Researcher: The target is a lipocalin-like domain-containing protein from Cytophagales: MKSFKKQLASVALGVLSLLSACDSPELAQIDAPLVGTWQLDAVTYGLTGITVRGDSLPFTESREYTTEGTFTIKHEERMIETGTFYTGRNSTGLLYQEAVYYPQDTTYQAYEVSSEGRLYLYERSAQGAVLADGATYEYKRQ

The starting nanobody, numbered sequentially along its chain, is: DVQLQESGGGLVQAGGSLRLSCAASGSTSSIAYMGWWRQAPGKEREFVARIYTDGDAKLADSVKGRFTISIDSAENTLALQMNRLKPEDTAVYYCFAYARRLYWGQGTQVTVSS

Predicted structure:
């Protein structure tokens, strides 16, 4: 019975350790609508308001955001960037209410996922900066 | 941020050649690829060519066999060699670079006279 009580204590500590994985304090900061794989469909340029769509784009792009907080960007089916991300309120308060943050280079994108399942990302910039003439990138879910 | 400066545009007779250059400056270590778009009067922008920093190149069908794209990664300088030029190649040529986002040059005019 003594070893059984020690095993119960060890299990309780193990459970507490799993529950206190607070070294990832932003686990709740992955917005579920952003998760998935997205295919670039259009770019609207901020300066001109002109939209380039589909086959007129100079490249294809897909991006994936995972529940584990990792992202992958491919152009022409070639991986060009990977890293970690988290989501949260857009601290600049401009364009979209939500933002995806890229801690590796301290950049971000304001975004919105529409009810029709389209992703709108604003031009990526340094965290805290707002690009007046930034482009808007529109994606469809794969 | 990346800044792009084109050069080498001008007037040339049909059948002639031009070499465009694009110098990149600023945060150039993050550049994944560079390329060229063009826009003729009254037409939409058209992809011309792009090249990854390891030399993997793609050209539009309309210029294959006539144009060659190259990049000097050490100097972050992009070149477009344009041979056997046609009047329909007349356009403003824009350099672009992808470095976590797209950057554009101001454009350089190429005019091909018949």
């Amino acid at each position: 019975m003594k070893s059984f009580k020690k095993q119960l204590a060890s299990v309780a500590l193990g459970v507490l350790s799993l529950l206190s994985a607070c070294d990832s304090p932003e686990l709740a900061q992955i917005d579920a609508p952003l998760v998935g794989t997205w295919q670039l469909d259009a770019v609207t340029y901020g300066l001109t308001g002109i939209t380039v769509r589909g086959d007129s784009l100079p490249f294809t792009e897909s991006r994936e955001y995972t529940t584990e907080g990792t992202f992958t960007i491919k152009h022409e089916e070639r991986m060009i960037e990977t890293g970690t991300f988290y989501t949260g309120r857009n601290s600049t308060g401009l364009l979209y209410q939500e933002a995806v943050y890229y801690p590796q280079d301290t950049t971000y994108q304001a975004y919105e996922v529409s009810s029709e399942g389209r992703l709108y990302l604003y031009e990526r910039s340094a965290q805290g900066a707002v690009l007046a003439d930034g482009a808007t990138y529109e994606y469809k879910r794969q | 941020d990346v800044q792009l400066q084109e050069s080498g545009g001008g007037l040339v007779q049909a059948g002639g050649s031009l070499r465009l250059s694009c110098a990149a400056s600023g945060s150039t270590s993050s550049i994944a690829y560079m390329g060229w778009w063009r826009q003729a009067p009254g037409k939409e922008r058209e992809f011309v060519a792009r090249i990854y920093t390891d030399g993997d190149a793609k050209l539009a069908d309309s210029v294959k066999g006539r144009f060659t794209i190259s990049i000097d990664s050490a100097e972050n300088t992009l070149a477009l060699q344009m041979n056997r030029l046609k009047p329909e190649d007349t356009a403003v040529y824009y350099c672009f670079a992808y470095a976590r986002r797209l950057y554009w040059g101001q454009g350089t005019q190429v005019t091909v006279s018949s």

Modeller: All structures and binding effects here are computed rather than measured.

Researcher: The first trial is Y98F in the binder's CDR3, where the tyrosine rests against target H75 and I80. What happens without its hydroxyl?

Modeller: The predicted effect is strongly negative, so the starting design remains the incumbent, the best so far. The variant has no reliable bound arrangement. Since phenylalanine keeps the ring, the hydroxyl seems to matter, though the contacts reveal no hydrogen-bond partner for it.

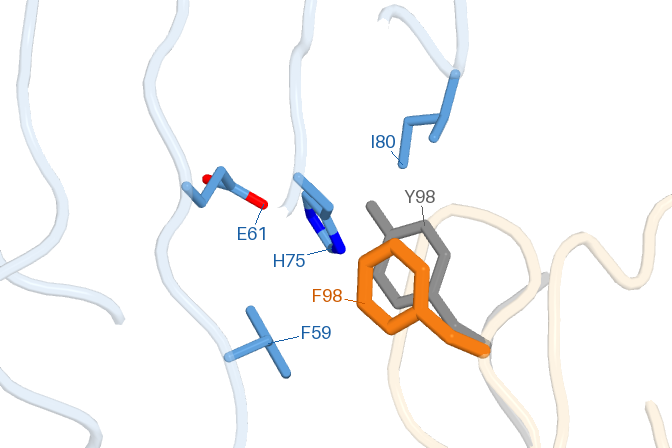
Y98F is overlaid on the earlier design's pose, with the old side chain gray, the new one orange, and target F59, E61, H75 and I80 blue. Here and below, any dashes link polar atoms that lie close in one sampled model; the text follows the consensus of the predictions, so the two can differ.

Researcher: Also in CDR3, R101 lies against target E123. What does R101W do?

Modeller: It is predicted to impair binding, and the nanobody's placement becomes uncertain. A bulky, neutral ring probably suits this acidic neighbour less well than a flexible, positive side chain.

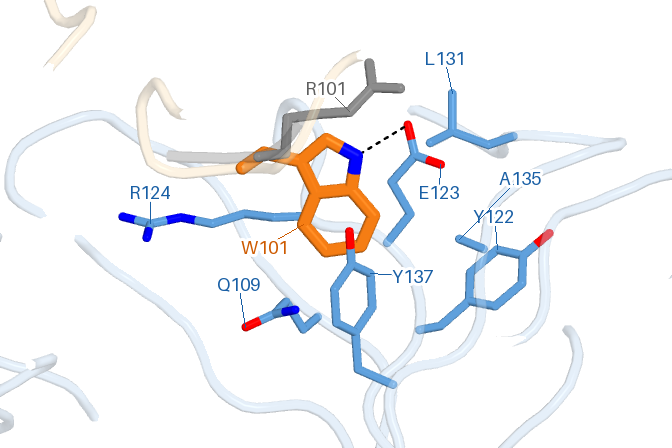
R101W is shown with target residues including Y122, E123, R124 and L131.

Researcher: What about Y33L with Y52Q? In CDR1, Y33 touches and hydrogen-bonds to target H75. In CDR2, Y52 hydrogen-bonds to that histidine's backbone and leans on target R78.

Modeller: The pair scores far below the incumbent, with no dependable pose to inspect. Losing two aromatic rings and their hydroxyls around H75 is a plausible cause, but this trial cannot separate the mutations.

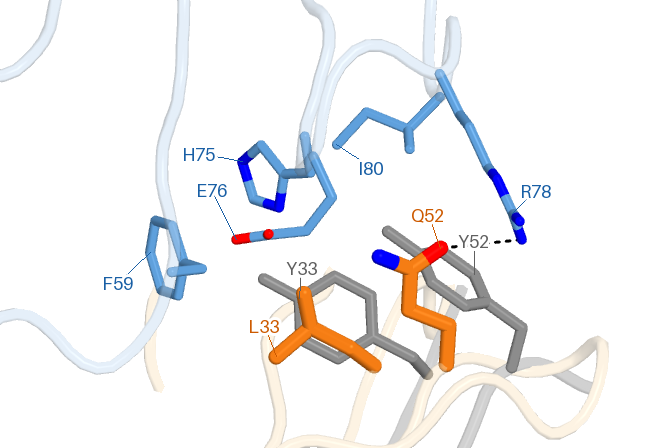
Y33L and Y52Q appear beside target F59, H75, E76, R78 and I80.

Researcher: Suppose Y52F keeps the ring beside target H75 and R78, while R101L replaces the arginine next to target E123?

Modeller: The predicted effect is negative, and the new contacts cannot be assigned with confidence. One mutation removes a hydrogen-bonding hydroxyl and the other a positive charge, so either or both could be responsible.

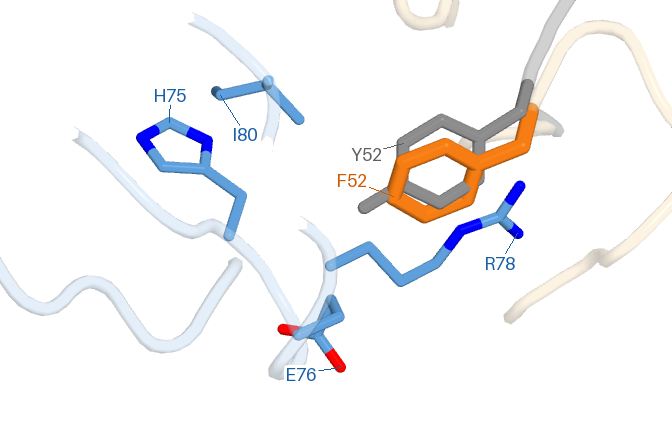
Y52F is drawn with target H75, E76, R78 and I80.

Researcher: How does Y98G fare, removing the whole side chain that meets target H75 and I80?

Modeller: It is predicted to impair binding severely, and no convincing complex emerges. Glycine presumably leaves that surface uncovered and may also loosen CDR3.

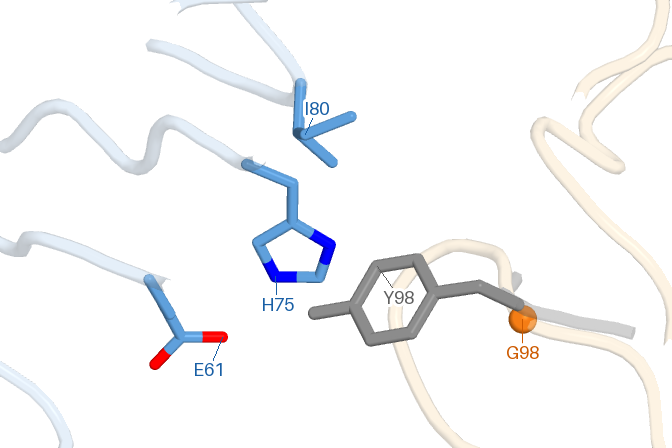
Y98G is shown near target E61, H75 and I80.

Researcher: Next come R50D and D54E in CDR2. R50 only grazes target E76, while D54 forms a salt bridge with target R78.

Modeller: Together they score below the incumbent. E54 keeps the bridge, but D50 makes no lasting target contact. The loss comes despite new packing of binder D56, Y98 and L102 against target R78, F59 and P58, respectively. An acid near E76 may be unfavorable, although the longer side chain at 54 could also carry a cost.

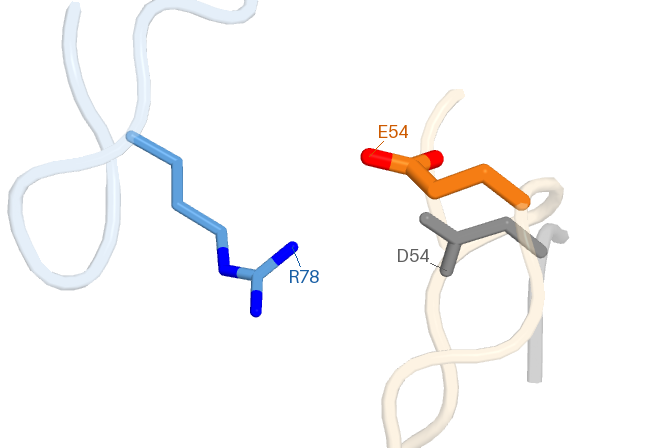
D54E appears alongside target R78.

Researcher: And Y33R with Y52F? Both tyrosines hydrogen-bond to target H75, and Y52 also contacts target R78.

Modeller: That combination is predicted to impair binding. R33 retains a hydrogen bond to H75 and touches target F59, while F52 lies against target H75, E76 and R78. These contacts may not repay the loss of Y33's ring against H75 and Y52's bond to its backbone.

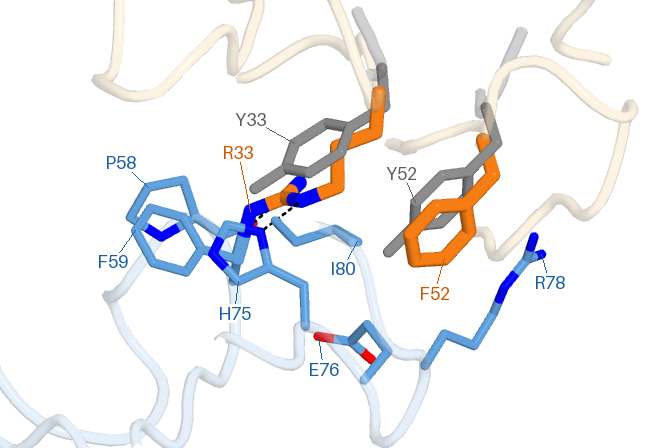
Y33R and Y52F are shown with target residues including F59, H75, E76 and R78.

Researcher: Y98L puts a branched hydrophobic side chain in place of the ring against target H75 and I80. What is the result?

Modeller: It scores far below the incumbent and cannot be placed reliably. Taken with phenylalanine and glycine, this suggests that the site favors tyrosine's combination of shape and polar tip over hydrophobicity alone.

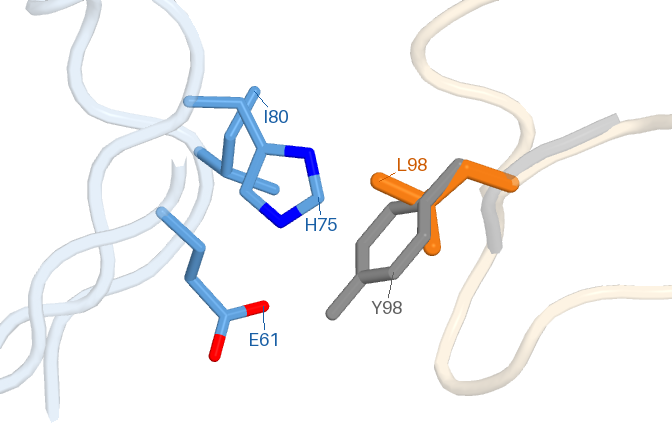
Y98L is drawn beside target E61, H75 and I80.

Researcher: In CDR2, K58 forms a salt bridge with target E76. What follows from reversing its charge with K58D?

Modeller: It is predicted to improve binding greatly, and this variant becomes the incumbent. D58 hardly reaches E76, but binder R50 now settles against that glutamate. Binder Y98 also gains target F59, and L102 gains target P58, though both contacts appeared in the unfavorable R50D and D54E variant too. Perhaps removing the lysine frees E76 for R50, a better-placed partner. An existing salt bridge need not be the best use of a target charge.

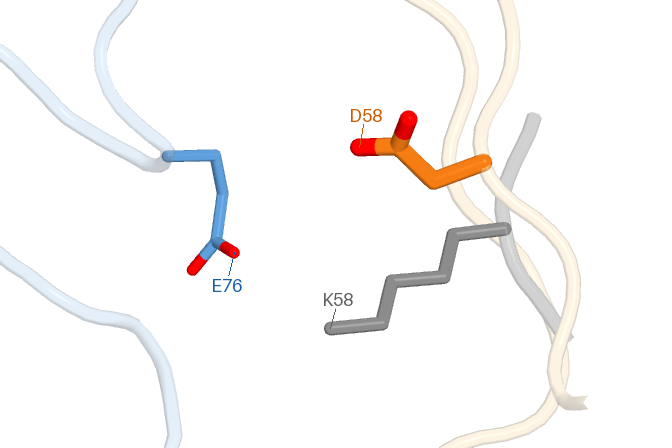
K58D is shown with target E76.

Researcher: With K58D carried forward, binder Y52 rests on target R78. What does Y52W change?

Modeller: The predicted effect is positive, so W52 joins the incumbent. It spans target H75, E76 and R78, and its broader ring probably covers them more fully. Phenylalanine reached the same residues, but it was only tried alongside other mutations, so the rings cannot be compared directly.

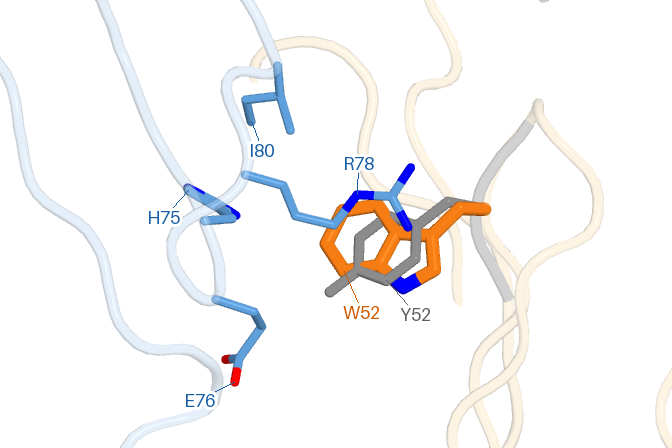
Y52W appears among target H75, E76, R78 and I80.

Researcher: On that background, what about Y33L alone, replacing the tyrosine that touches and hydrogen-bonds to target H75?

Modeller: The variant scores far below the incumbent, with no trustworthy pose. Here the loss belongs to position 33 alone. Leucine offers neither a flat ring nor a side-chain hydrogen bond, and both probably help engage the histidine.

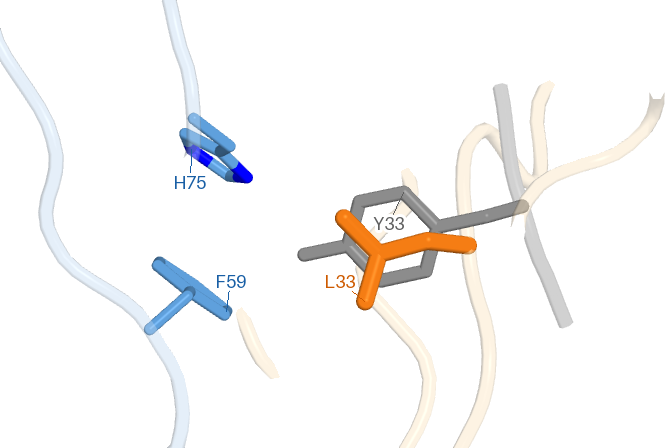
Y33L is drawn with target F59 and H75.

Researcher: Now take R100K with L102P in CDR3. R100 forms salt bridges with target E81 and D105 and presses against E81 and the like-charged R124. L102 contacts target P58 and F59.

Modeller: The pair is predicted to improve binding, and both are carried forward. K100 keeps the same partners, including the nearby positive charge. P102 holds F59 and exchanges P58 for target Y137, while binder F96 gains F59 and framework W104 picks up P58. Proline may shape the loop so that its neighbours fit more closely, but neither mutation can be credited separately.

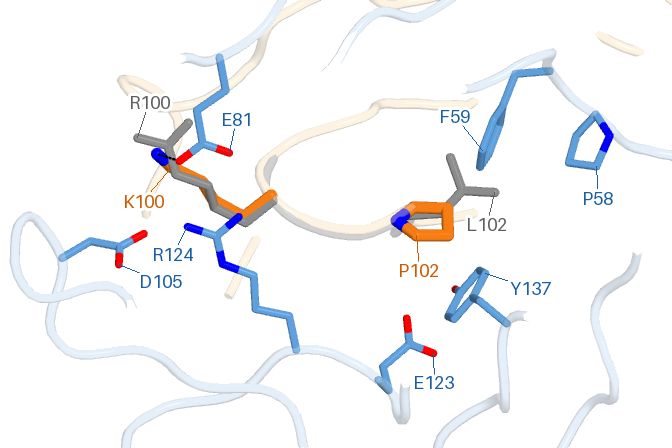
R100K and L102P are shown with target residues including P58, F59, E81, D105, R124 and Y137.

Researcher: In this incumbent, binder R101 both touches target E123 and forms a salt bridge with it. How does R101A compare?

Modeller: It scores below the incumbent. Alanine loses the bridge and scarcely brushes E123. Together with the tryptophan result, this points to a preference for reach and positive charge.

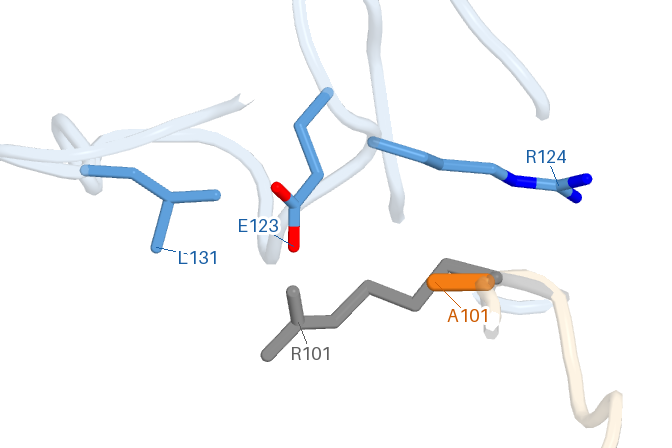
R101A appears near target E123, R124 and L131.

Researcher: What of A32S with P102A? A32 in CDR1 sits against target I80, and P102 against target F59 and Y137.

Modeller: Predicted binding is essentially unchanged, so the incumbent stays. S32 still meets I80, whereas A102 only skims target F59, E123 and Y137. Proline's own packing and rigidity may therefore be dispensable, unless serine offsets their loss.

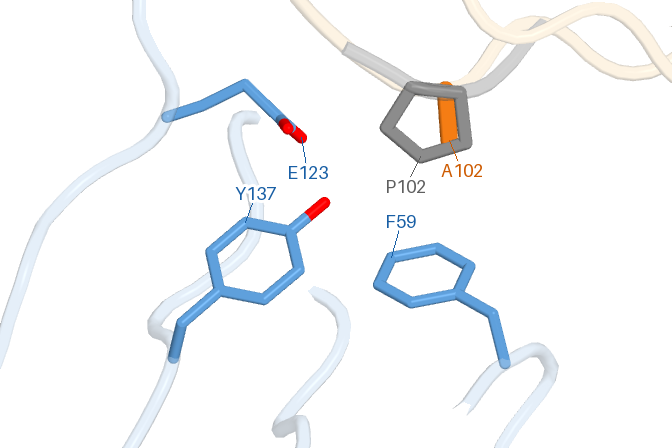
P102A is drawn beside target F59, E123 and Y137.

Researcher: D56 in CDR2 lies against target R78 and forms a salt bridge with it. What happens with D56Q?

Modeller: The predicted effect is about neutral, and the incumbent keeps D56. Glutamine hydrogen-bonds to R78 instead. A neutral polar contact may suffice because binder D54 still supplies a negative charge nearby.

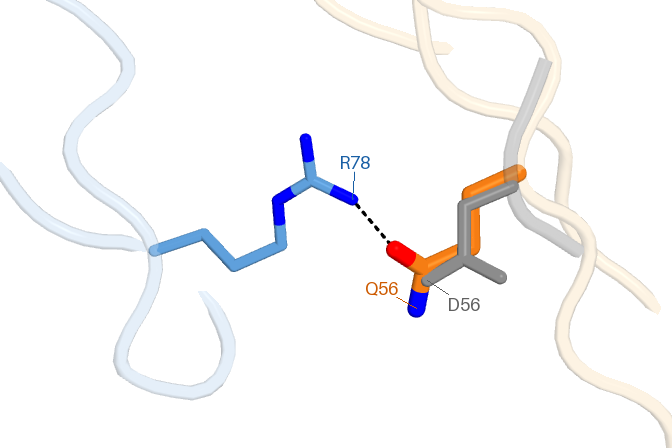
D56Q is shown alongside target R78.

Researcher: Binder Y98 now touches target F59, H75 and I80. What does Y98P do?

Modeller: It is predicted to impair binding. P98 retains only H75, and binder K100 loses its packing against target E81. Binder Y33 gains I80 and framework W37 hydrogen-bonds to the backbone of target P58, but these apparently cannot replace the tyrosine's broad coverage.

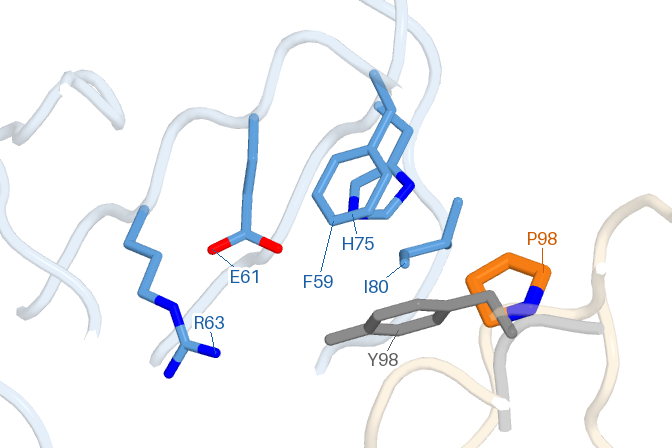
Y98P appears with target F59, E61, R63, H75 and I80.

Researcher: And Y98K, putting a long, charged side chain where the ring meets those same three target residues?

Modeller: That scores below the incumbent. Lysine reaches H75 and I80 but misses F59, and binder P102 also loses F59, although W37 again bonds to the target's P58 backbone. A flexible chain seems a poor substitute for the tyrosine. Proline and lysine cost less than the earlier replacements, but the different background prevents a direct ranking.

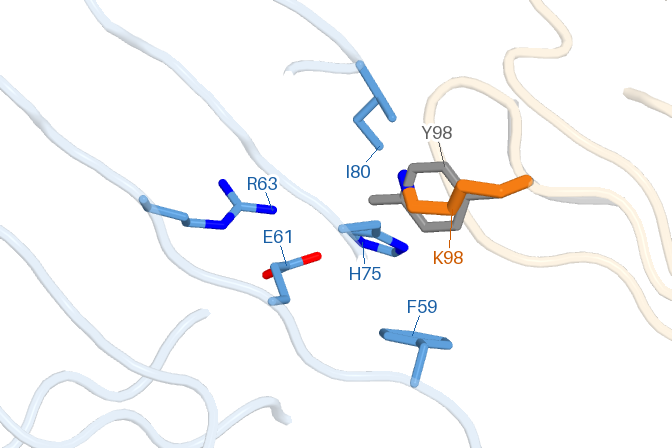
Y98K is drawn among target F59, E61, R63, H75 and I80.

Researcher: Which design is best overall?

Modeller: The one carrying Y52W, K58D, R100K and L102P. It scores far above the start and has a confidently predicted interface. Its sequence is: DVQLQESGGGLVQAGGSLRLSCAASGSTSSIAYMGWWRQAPGKEREFVARIWTDGDADLADSVKGRFTISIDSAENTLALQMNRLKPEDTAVYYCFAYAKRPYWGQGTQVTVSS

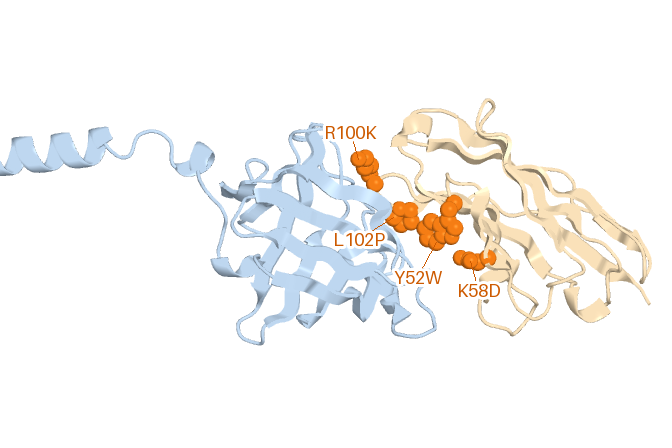
The whole final complex shows the target in pale blue and the binder in pale orange, with side chains that differ from the start as orange spheres.

Researcher: What does this target want from a binder?

Modeller: The predictions favor aromatic side chains around target H75: a hydrogen-bonding tyrosine at binder position 33, a tyrosine at 98 that also covers target F59 and I80, and a tryptophan at 52 that extends to target E76 and R78.

Around these, they favor well-placed charges. In the best design, binder R50 forms a salt bridge with target E76, K100 with target E81 and D105, and R101 with target E123. Binder D54 and D56 pair with target R78, though glutamine serves about equally at 56. At binder position 58, aspartate is much preferred to lysine despite making little contact.

The target's P58 and F59 are covered by binder W37, F96, P102 and W104, with alanine tolerated at 102 alongside serine at 32. Framework E44 adds a hydrogen bond to target S56. Positions 37, 44, 96 and 104 are untested, so their roles rest on modelled contacts alone.

The predictions argue most strongly against replacing the binder's Y98 or putting leucine at 33, and they also disfavor giving up the long, positive side chain at 101.